# Side-chain variants of a minibinder against a DUF2218 protein

The target was a DUF2218 domain-containing protein from Actinomycetes.

Target sequence: MSDLVTTTARVATERPARYAKQLASHLGRKIETAFDPDTGRGQLIFPPRDGVPVGTCDMLCGDNVLVLAMEAPSENIDQAEEIVGKHLERFEETDGLVVTWVRTGEGKRG

The starting design was a helical minibinder of 92 residues: SDYAKKKEIKALIKLFRKKVREARKAMAAGKSIAEVIARAREIFAIFDRIVQLYKELGLMGKSPIFDMVFDEYKDFLFEVIGHNVKMRLLAQ

Folding the sequences together gives this model.
């Protein structure tokens, strides 16, 4: 079984709940998603296939920040980071949202 | 120049699609997770450059071509995850 890798991104935005809702909505066609605007918390669940875990991403709205905390097997983490990060960056075209992933014990991907 | 950037975008989209086709063939042939991940990382770099050029041109929300390539990229990323899970199951 591959080791689970944890990665986080702190996305600076004045509208964290707006973008968390948009991310859950857009990815909800492909994966299980939820976002609760009352608590500012959400989750993206890459469905397990035949009992094998694929990945999850927690979303938390803070003051002018959207926090993303992802956990996935090492073979999936790069793809999961791209899926979530590129979708989020696409939402704000003028200023651009900046998604920088920081992995536990390894630094930035890339 | 804008012309040079648009010319580079066209070339990068062709390269992107070629590399995705090659990675899909590798997955269909049952190639290892490591080989498929290496191919995916090359594709990530190509897509990052395409995004950078679209941002510099101010065309990110304004290009049906970019939207199509983005959807192709999204589909590819999910396919790689599926391959990696399948190969893990076969290793059990």
């Amino acid at each position: 079984m591959s080791d689970l890798v944890t990665t986080t991104a702190r996305v600076a935005t004045e509208r964290p709940a707006r973008y968390a809702k948009q991310l859950a909505s857009h990815l909800g066609r492909k994966i299980e998603t939820a976002f609760d605007p009352d608590t500012g918390r959400g989750q993206l669940i890459f469905p397990p296939r035949d009992g094998v875990p694929v990945g999850t991403c927690d979303m938390l709205c803070g003051d002018n920040v959207l926090v993303l905390a992802m956990e996935a097997p090492s073979e999936n983490i790069d793809q999961a980071e791209e899926i979530v990060g590129k979708h989020l960056e696409r939402f704000e075209e003028t200023d651009g949202l900046v998604v920088t992933w920081v992995r536990t014990g390894e630094g930035k991907r890339g | 120049s804008d012309y040079a950037k648009k010319k580079e975008i066209k070339a990068l989209i062709k390269l992107f699609r070629k590399k995705v086709r090659e990675a899909r063939k590798a997955m269909a042939a049952g190639k290892s997770i490591a080989e498929v991940i290496a191919r995916a990382r090359e594709i990530f770099a190509i897509f990052d450059r395409i995004v950078q050029l679209y941002k510099e041109l101010g065309l990110m929300g304004k290009s049906p071509i970019f939207d199509m390539v983005f959807d192709e990229y999204k589909d590819f990323l999910f396919e790689v995850i599926g391959h990696n899970v399948k190969m893990r199951l076969l290793a059990q």

The site lay mainly along one target helix, which ran from acidic E75, D78 and E82 to K86, H87 and R90. Beside it, target I31, F46 and I83 formed a nonpolar patch bordered by K30. The binder laid its helix 3 along this surface, with F70, L77, F78 and I81 among the packing residues, while its helix 2 supplied further packing and salt bridges. All structures and binding effects described here were predicted, and none was measured. Each round tested a mutation against the baseline, the best design up to that point.

1. L89H, in binder helix 3, raised computed binding. The leucine had only grazed target D50 and V52, and the histidine made no lasting contact, but neighboring binder R88 gained a hydrogen bond to target S2. The benefit may therefore have been indirect, since the contacts of position 89 itself did not explain it. H89 entered the baseline.

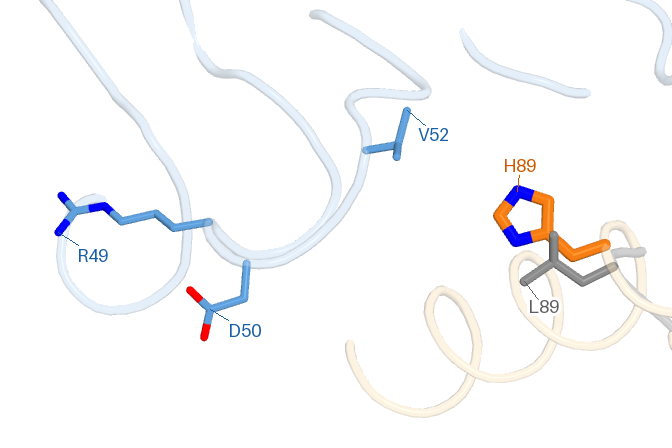
L89H is shown with the old side chain in gray, the new one in orange, and target R49, D50 and V52 in blue. The close-ups each come from a single predicted structure, whose polar contacts are dashed; the text follows the consensus of the predictions, so the two can differ.

2. With F70E, also in helix 3, computed binding went down sharply. The phenylalanine had rested against target K86, H87 and R90, whereas glutamate reached only R90, packing against it and forming a salt bridge. Lysine and arginine have long hydrocarbon stems that can support an aromatic ring, and the new charge pair apparently could not replace that packing. The baseline kept F70.

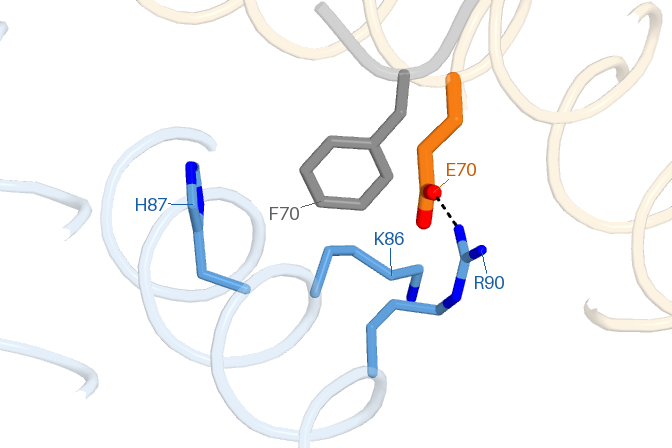
F70E is shown with target K86, H87 and R90.

3. The helix 3 mutation D67I was computed to be strongly unfavorable. The aspartate had formed a salt bridge with target R90, which isoleucine cannot do. Losing that pair was a plausible cause, but the mutant could not be placed reliably on the target, so its contacts remained unknown. D67 stayed.

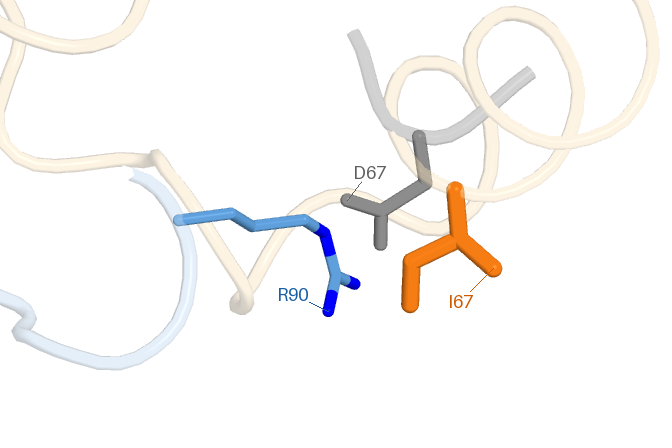
D67I is shown with target R90.

4. F44K, in helix 2, outperformed the baseline in silico. The phenylalanine had lain against target D78, Q79 and E82, a polar and acidic surface. Lysine kept the packing against E82 and added a salt bridge to it, although it also came near the like charge of target K86. Matching the local negative charge probably outweighed both that repulsion and the lost ring contacts. K44 was carried forward with H89.

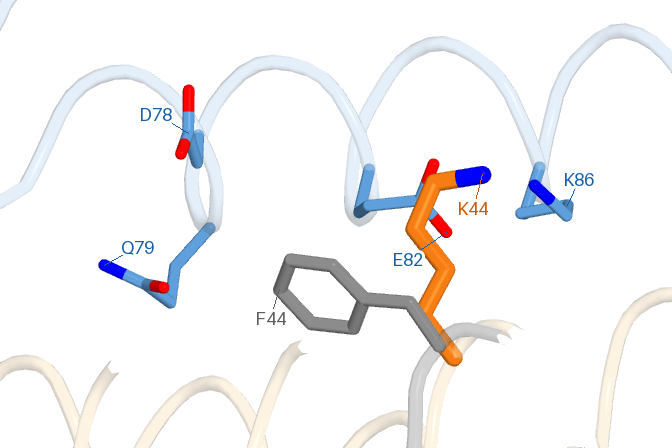
F44K is shown with target D78, Q79, E82 and K86.

5. F70Q underperformed in silico by a wide margin. Glutamine hydrogen-bonded to target R90 and the backbone of target K86, but it preserved the ring's packing only at R90. Elsewhere, binder V85 gained contact with target R49. Because a neutral replacement fared poorly too, the result of round 2 seemed to reflect the missing ring more than the added charge. The mutation was dropped.

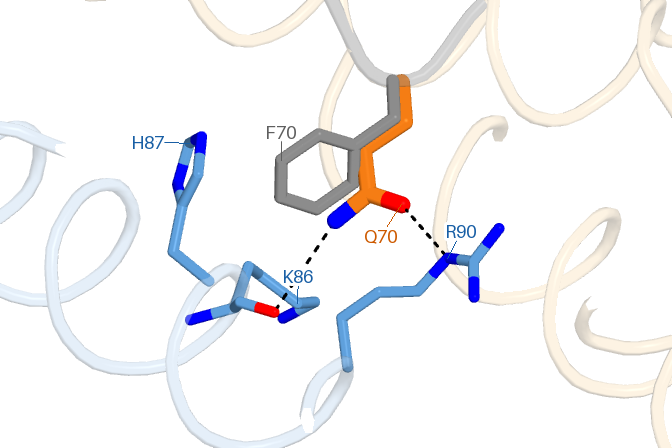
F70Q is shown with target K86, H87 and R90.

6. I37S, in helix 2, left computed binding about level. Isoleucine had packed against target E75, and the smaller serine made no persistent contact. This touch between a nonpolar side chain and a glutamate appeared to contribute little, and the baseline retained I37.

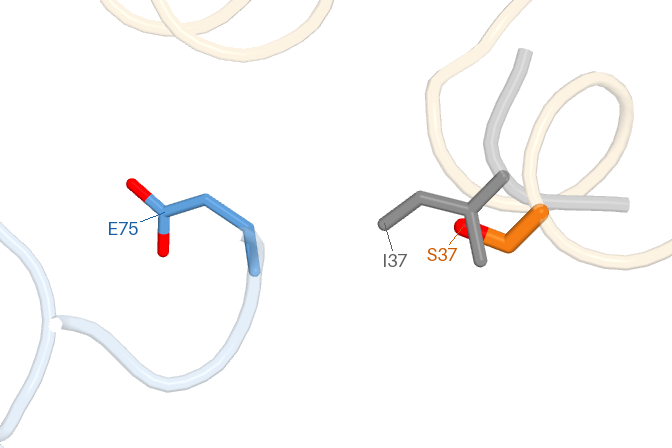
I37S is shown with target E75.

7. V85N, late in helix 3, was computed to be roughly neutral. Asparagine preserved the valine's packing against target V54 and added a hydrogen bond to target N76. A polar group must give up bonds to water when it pairs across an interface, which may explain why the extra bond brought no clear gain. V85 remained.

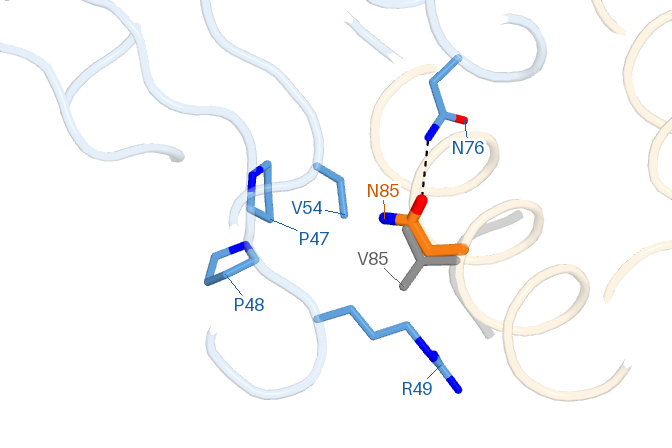
V85N is shown with target P47, P48, R49, V54 and N76.

8. Computed binding hardly moved with Q52K in helix 2. Neither glutamine nor lysine engaged the target consistently, so the added charge presumably had no partner. Binder I81 picked up packing against target F46 and V54 without evident benefit, and the mutation was not adopted.

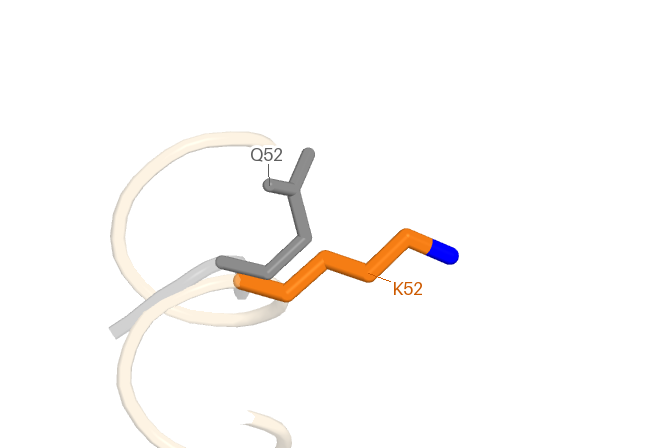
Q52K is shown with no target residue near enough to draw.

9. K31A, in the loop before binder helix 2, performed about as well as the baseline in silico. Neither side chain held a contact with the target. Binder N84 lost its hydrogen bond to target N76, which suggested that this bond was dispensable. The baseline was unchanged.

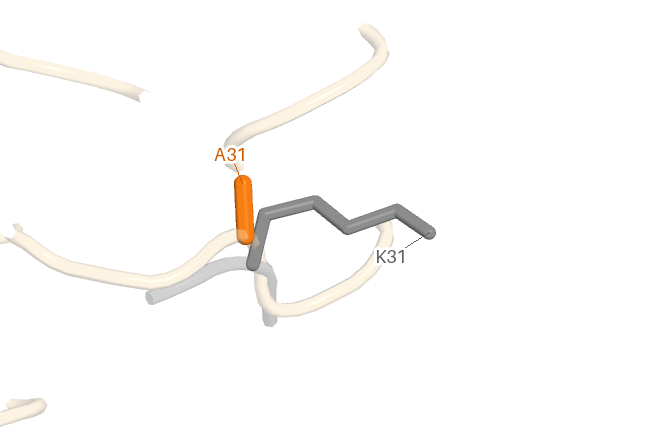
K31A is shown with no target residue within drawing range.

10. L77T, in the middle of helix 3, drove computed binding far down. Leucine had packed against target Q79, E82 and I83, and the shorter threonine no longer reached E82. Binder I81 also traded its contact with target N76 for one with F46, and binder N84 lost its hydrogen bond to N76. Threonine probably filled this central space poorly, and its branching next to the backbone is also less suited to a helix. L77 was retained.

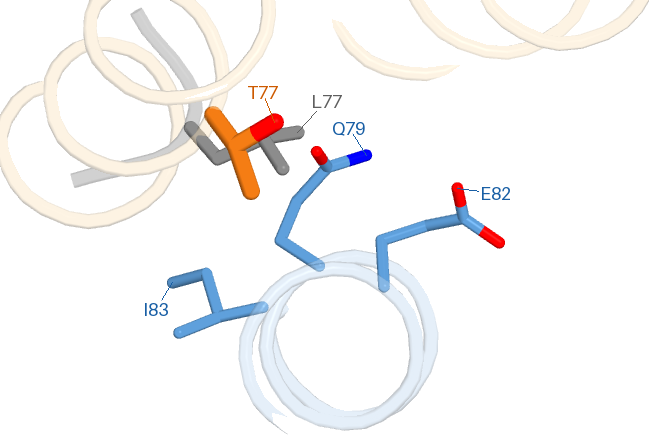
L77T is shown with target Q79, E82 and I83.

11. In helix 2, D48Y was computed to be highly unfavorable. Aspartate had formed a salt bridge with target K86 while sitting near the like charge of target E82. Tyrosine packed against both and hydrogen-bonded to E82, but the salt bridge disappeared. Target K86 also lost its packing with binder F47 and was no longer close to binder K44. The aspartate may thus have held K86 in position, a role worth more than relief from nearby like charges. D48 stayed.

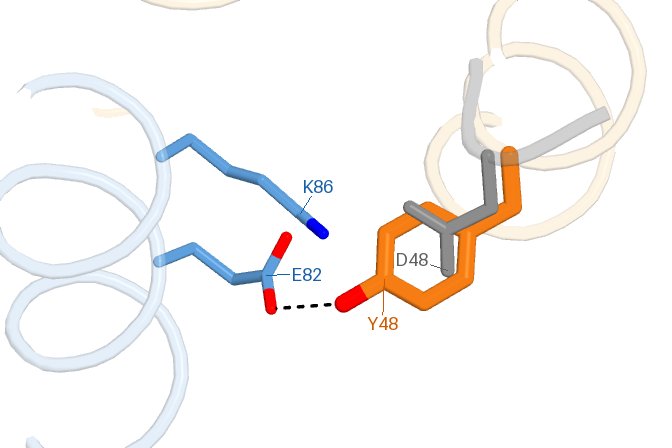
D48Y is shown with target E82 and K86.

12. Computed binding went up with K74I in helix 3. Lysine had packed against target H87, and isoleucine kept that contact while also reaching target K30. A nonpolar side chain likely suited the space between a histidine ring and a lysine stem better than another positive charge did. Farther along, binder V85 moved from target V54 to R49, and binder N84 lost its hydrogen bond to target N76. I74 joined K44 and H89 in the baseline.

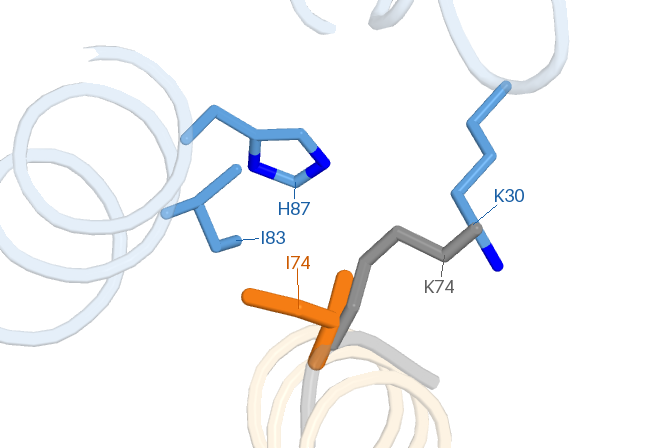
K74I is shown with target K30, I83 and H87.

13. F70E, tested on this new baseline, underperformed it in silico. Glutamate again packed against target R90 and formed a salt bridge with it, giving up the ring's contacts with K86 and H87. Binder I74 lost target K30, while binder Y73 gained packing against target K86 and binder I33 against target E75. Those gains may have made the penalty milder than in round 2, but the baseline kept F70.

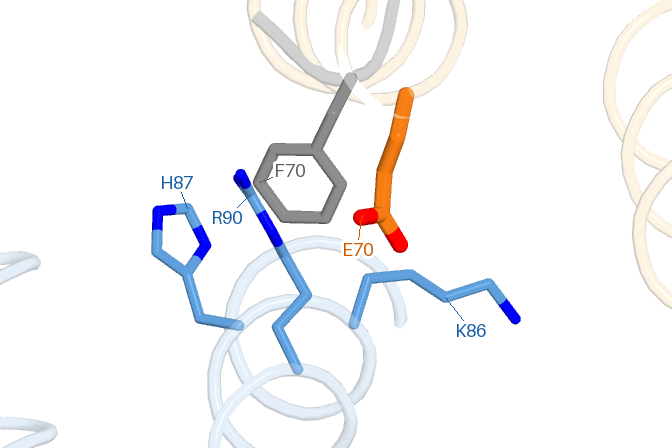
F70E is shown beside target K86, H87 and R90.

14. D75N, in helix 3, made little difference to computed binding. The aspartate's salt bridge with target K30 became a hydrogen bond from the similarly sized asparagine. A neutral polar partner seemed sufficient for this lysine, but it offered no advantage, and D75 remained.

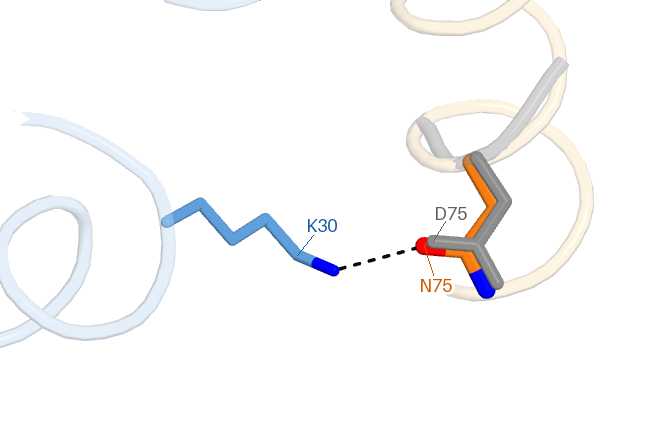
D75N is shown with target K30.

15. F70D lowered computed binding steeply. Like glutamate, aspartate packed and formed a salt bridge with target R90 but left K86 and H87 without the ring. Elsewhere, binder F66 gained packing against target R90, binder N84 regained its bond to target N76, and binder V85 touched target V54 again. These additions evidently did not compensate, and the mutation was discarded. Lost packing against K86 and H87 was common to all the replacements of F70, making it the likeliest cause.

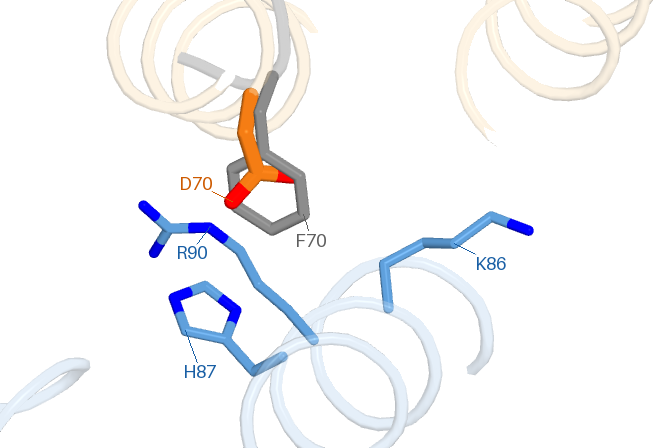
F70D is shown with target K86, H87 and R90.

16. I37S, repeated with I74 now present, was computed to be essentially neutral. Serine again gave up the contact with target E75, and this time the salt bridge between binder R41 and target D78 vanished too. Neither interaction appeared to bear much load. The baseline stayed as it was.

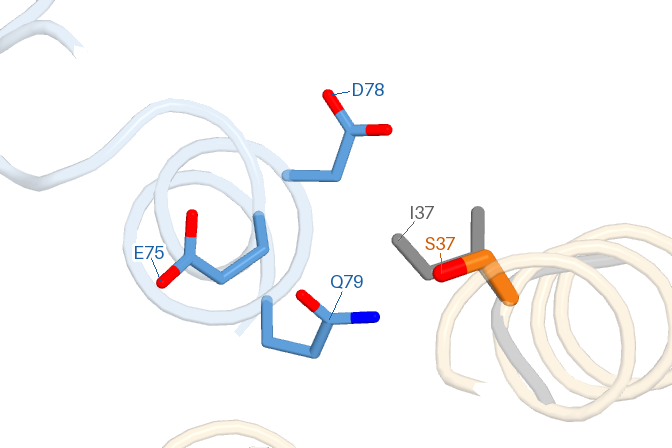
I37S is shown with target E75, D78 and Q79.

17. The charge reversal K25E, in helix 1, roughly matched the baseline in silico. Neither residue made a stable contact with the target, so the position was probably too remote for its charge to matter. K25 was kept.

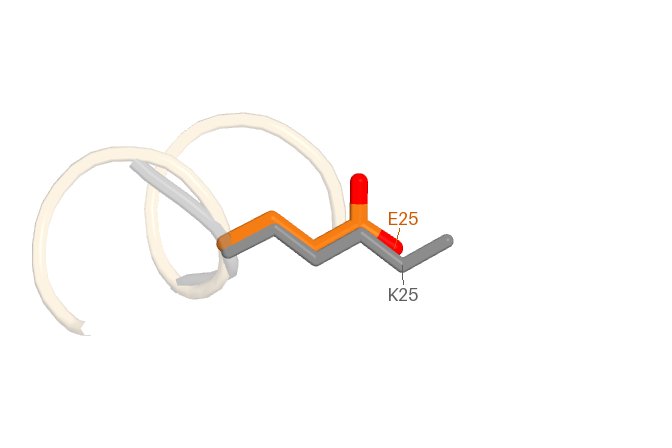
K25E is shown with no target residue close enough to include.

18. M60L, in the loop between binder helices 2 and 3, left computed binding about where it was. In this baseline the methionine only brushed target E93, and leucine did the same. Exchanging one nonpolar side chain for another at such a marginal contact seemed inconsequential, and the mutation was not carried forward.

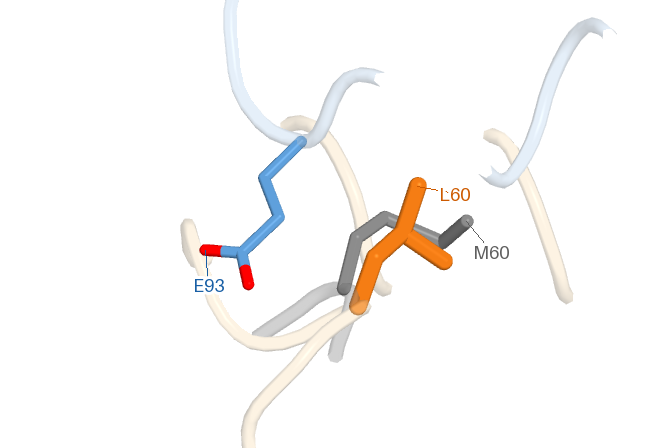
M60L is shown with target E93.

The best design overall was the baseline established in round 12, F44K/K74I/L89H. It far outperformed the starting design in silico, and its interface was predicted with confidence.

Final sequence: SDYAKKKEIKALIKLFRKKVREARKAMAAGKSIAEVIARAREIKAIFDRIVQLYKELGLMGKSPIFDMVFDEYIDFLFEVIGHNVKMRHLAQ

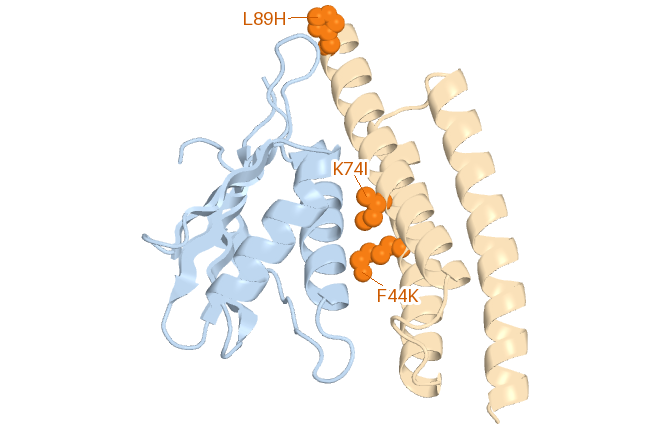
The whole final complex is shown with the target in pale blue, the binder in pale orange, and the side chains of F44K/K74I/L89H as orange spheres.

The predictions favored a binder with a nonpolar face along helix 3. An aromatic ring at binder position 70 spanned target K86, H87 and R90, and leucine at 77 filled the space over target Q79, E82 and I83. Isoleucine was preferred to lysine at 74, beside target K30 and H87. Binder F78 covered the target's nonpolar patch and binder I81 lay against target N76 and Q79, although neither was tested by mutation.

Around that face, the predictions favored charges matched to their neighbors: lysine at binder 44 for target E82, aspartate at 48 for target K86 and, with less structural certainty, aspartate at 67 for target R90. Histidine was preferred to leucine at 89, just off the interface. Binder positions 37, 75 and 85 tolerated the polar replacements tried, and mutations at 25, 31, 52 and 60 had little computed effect.

The mutations to avoid were those that put a smaller polar or acidic residue at binder 70, shortened 77 to threonine, or exchanged the aspartate at 48 or 67 for a bulky uncharged side chain. In these models, a new hydrogen bond or salt bridge did not make up for losing the ring at position 70.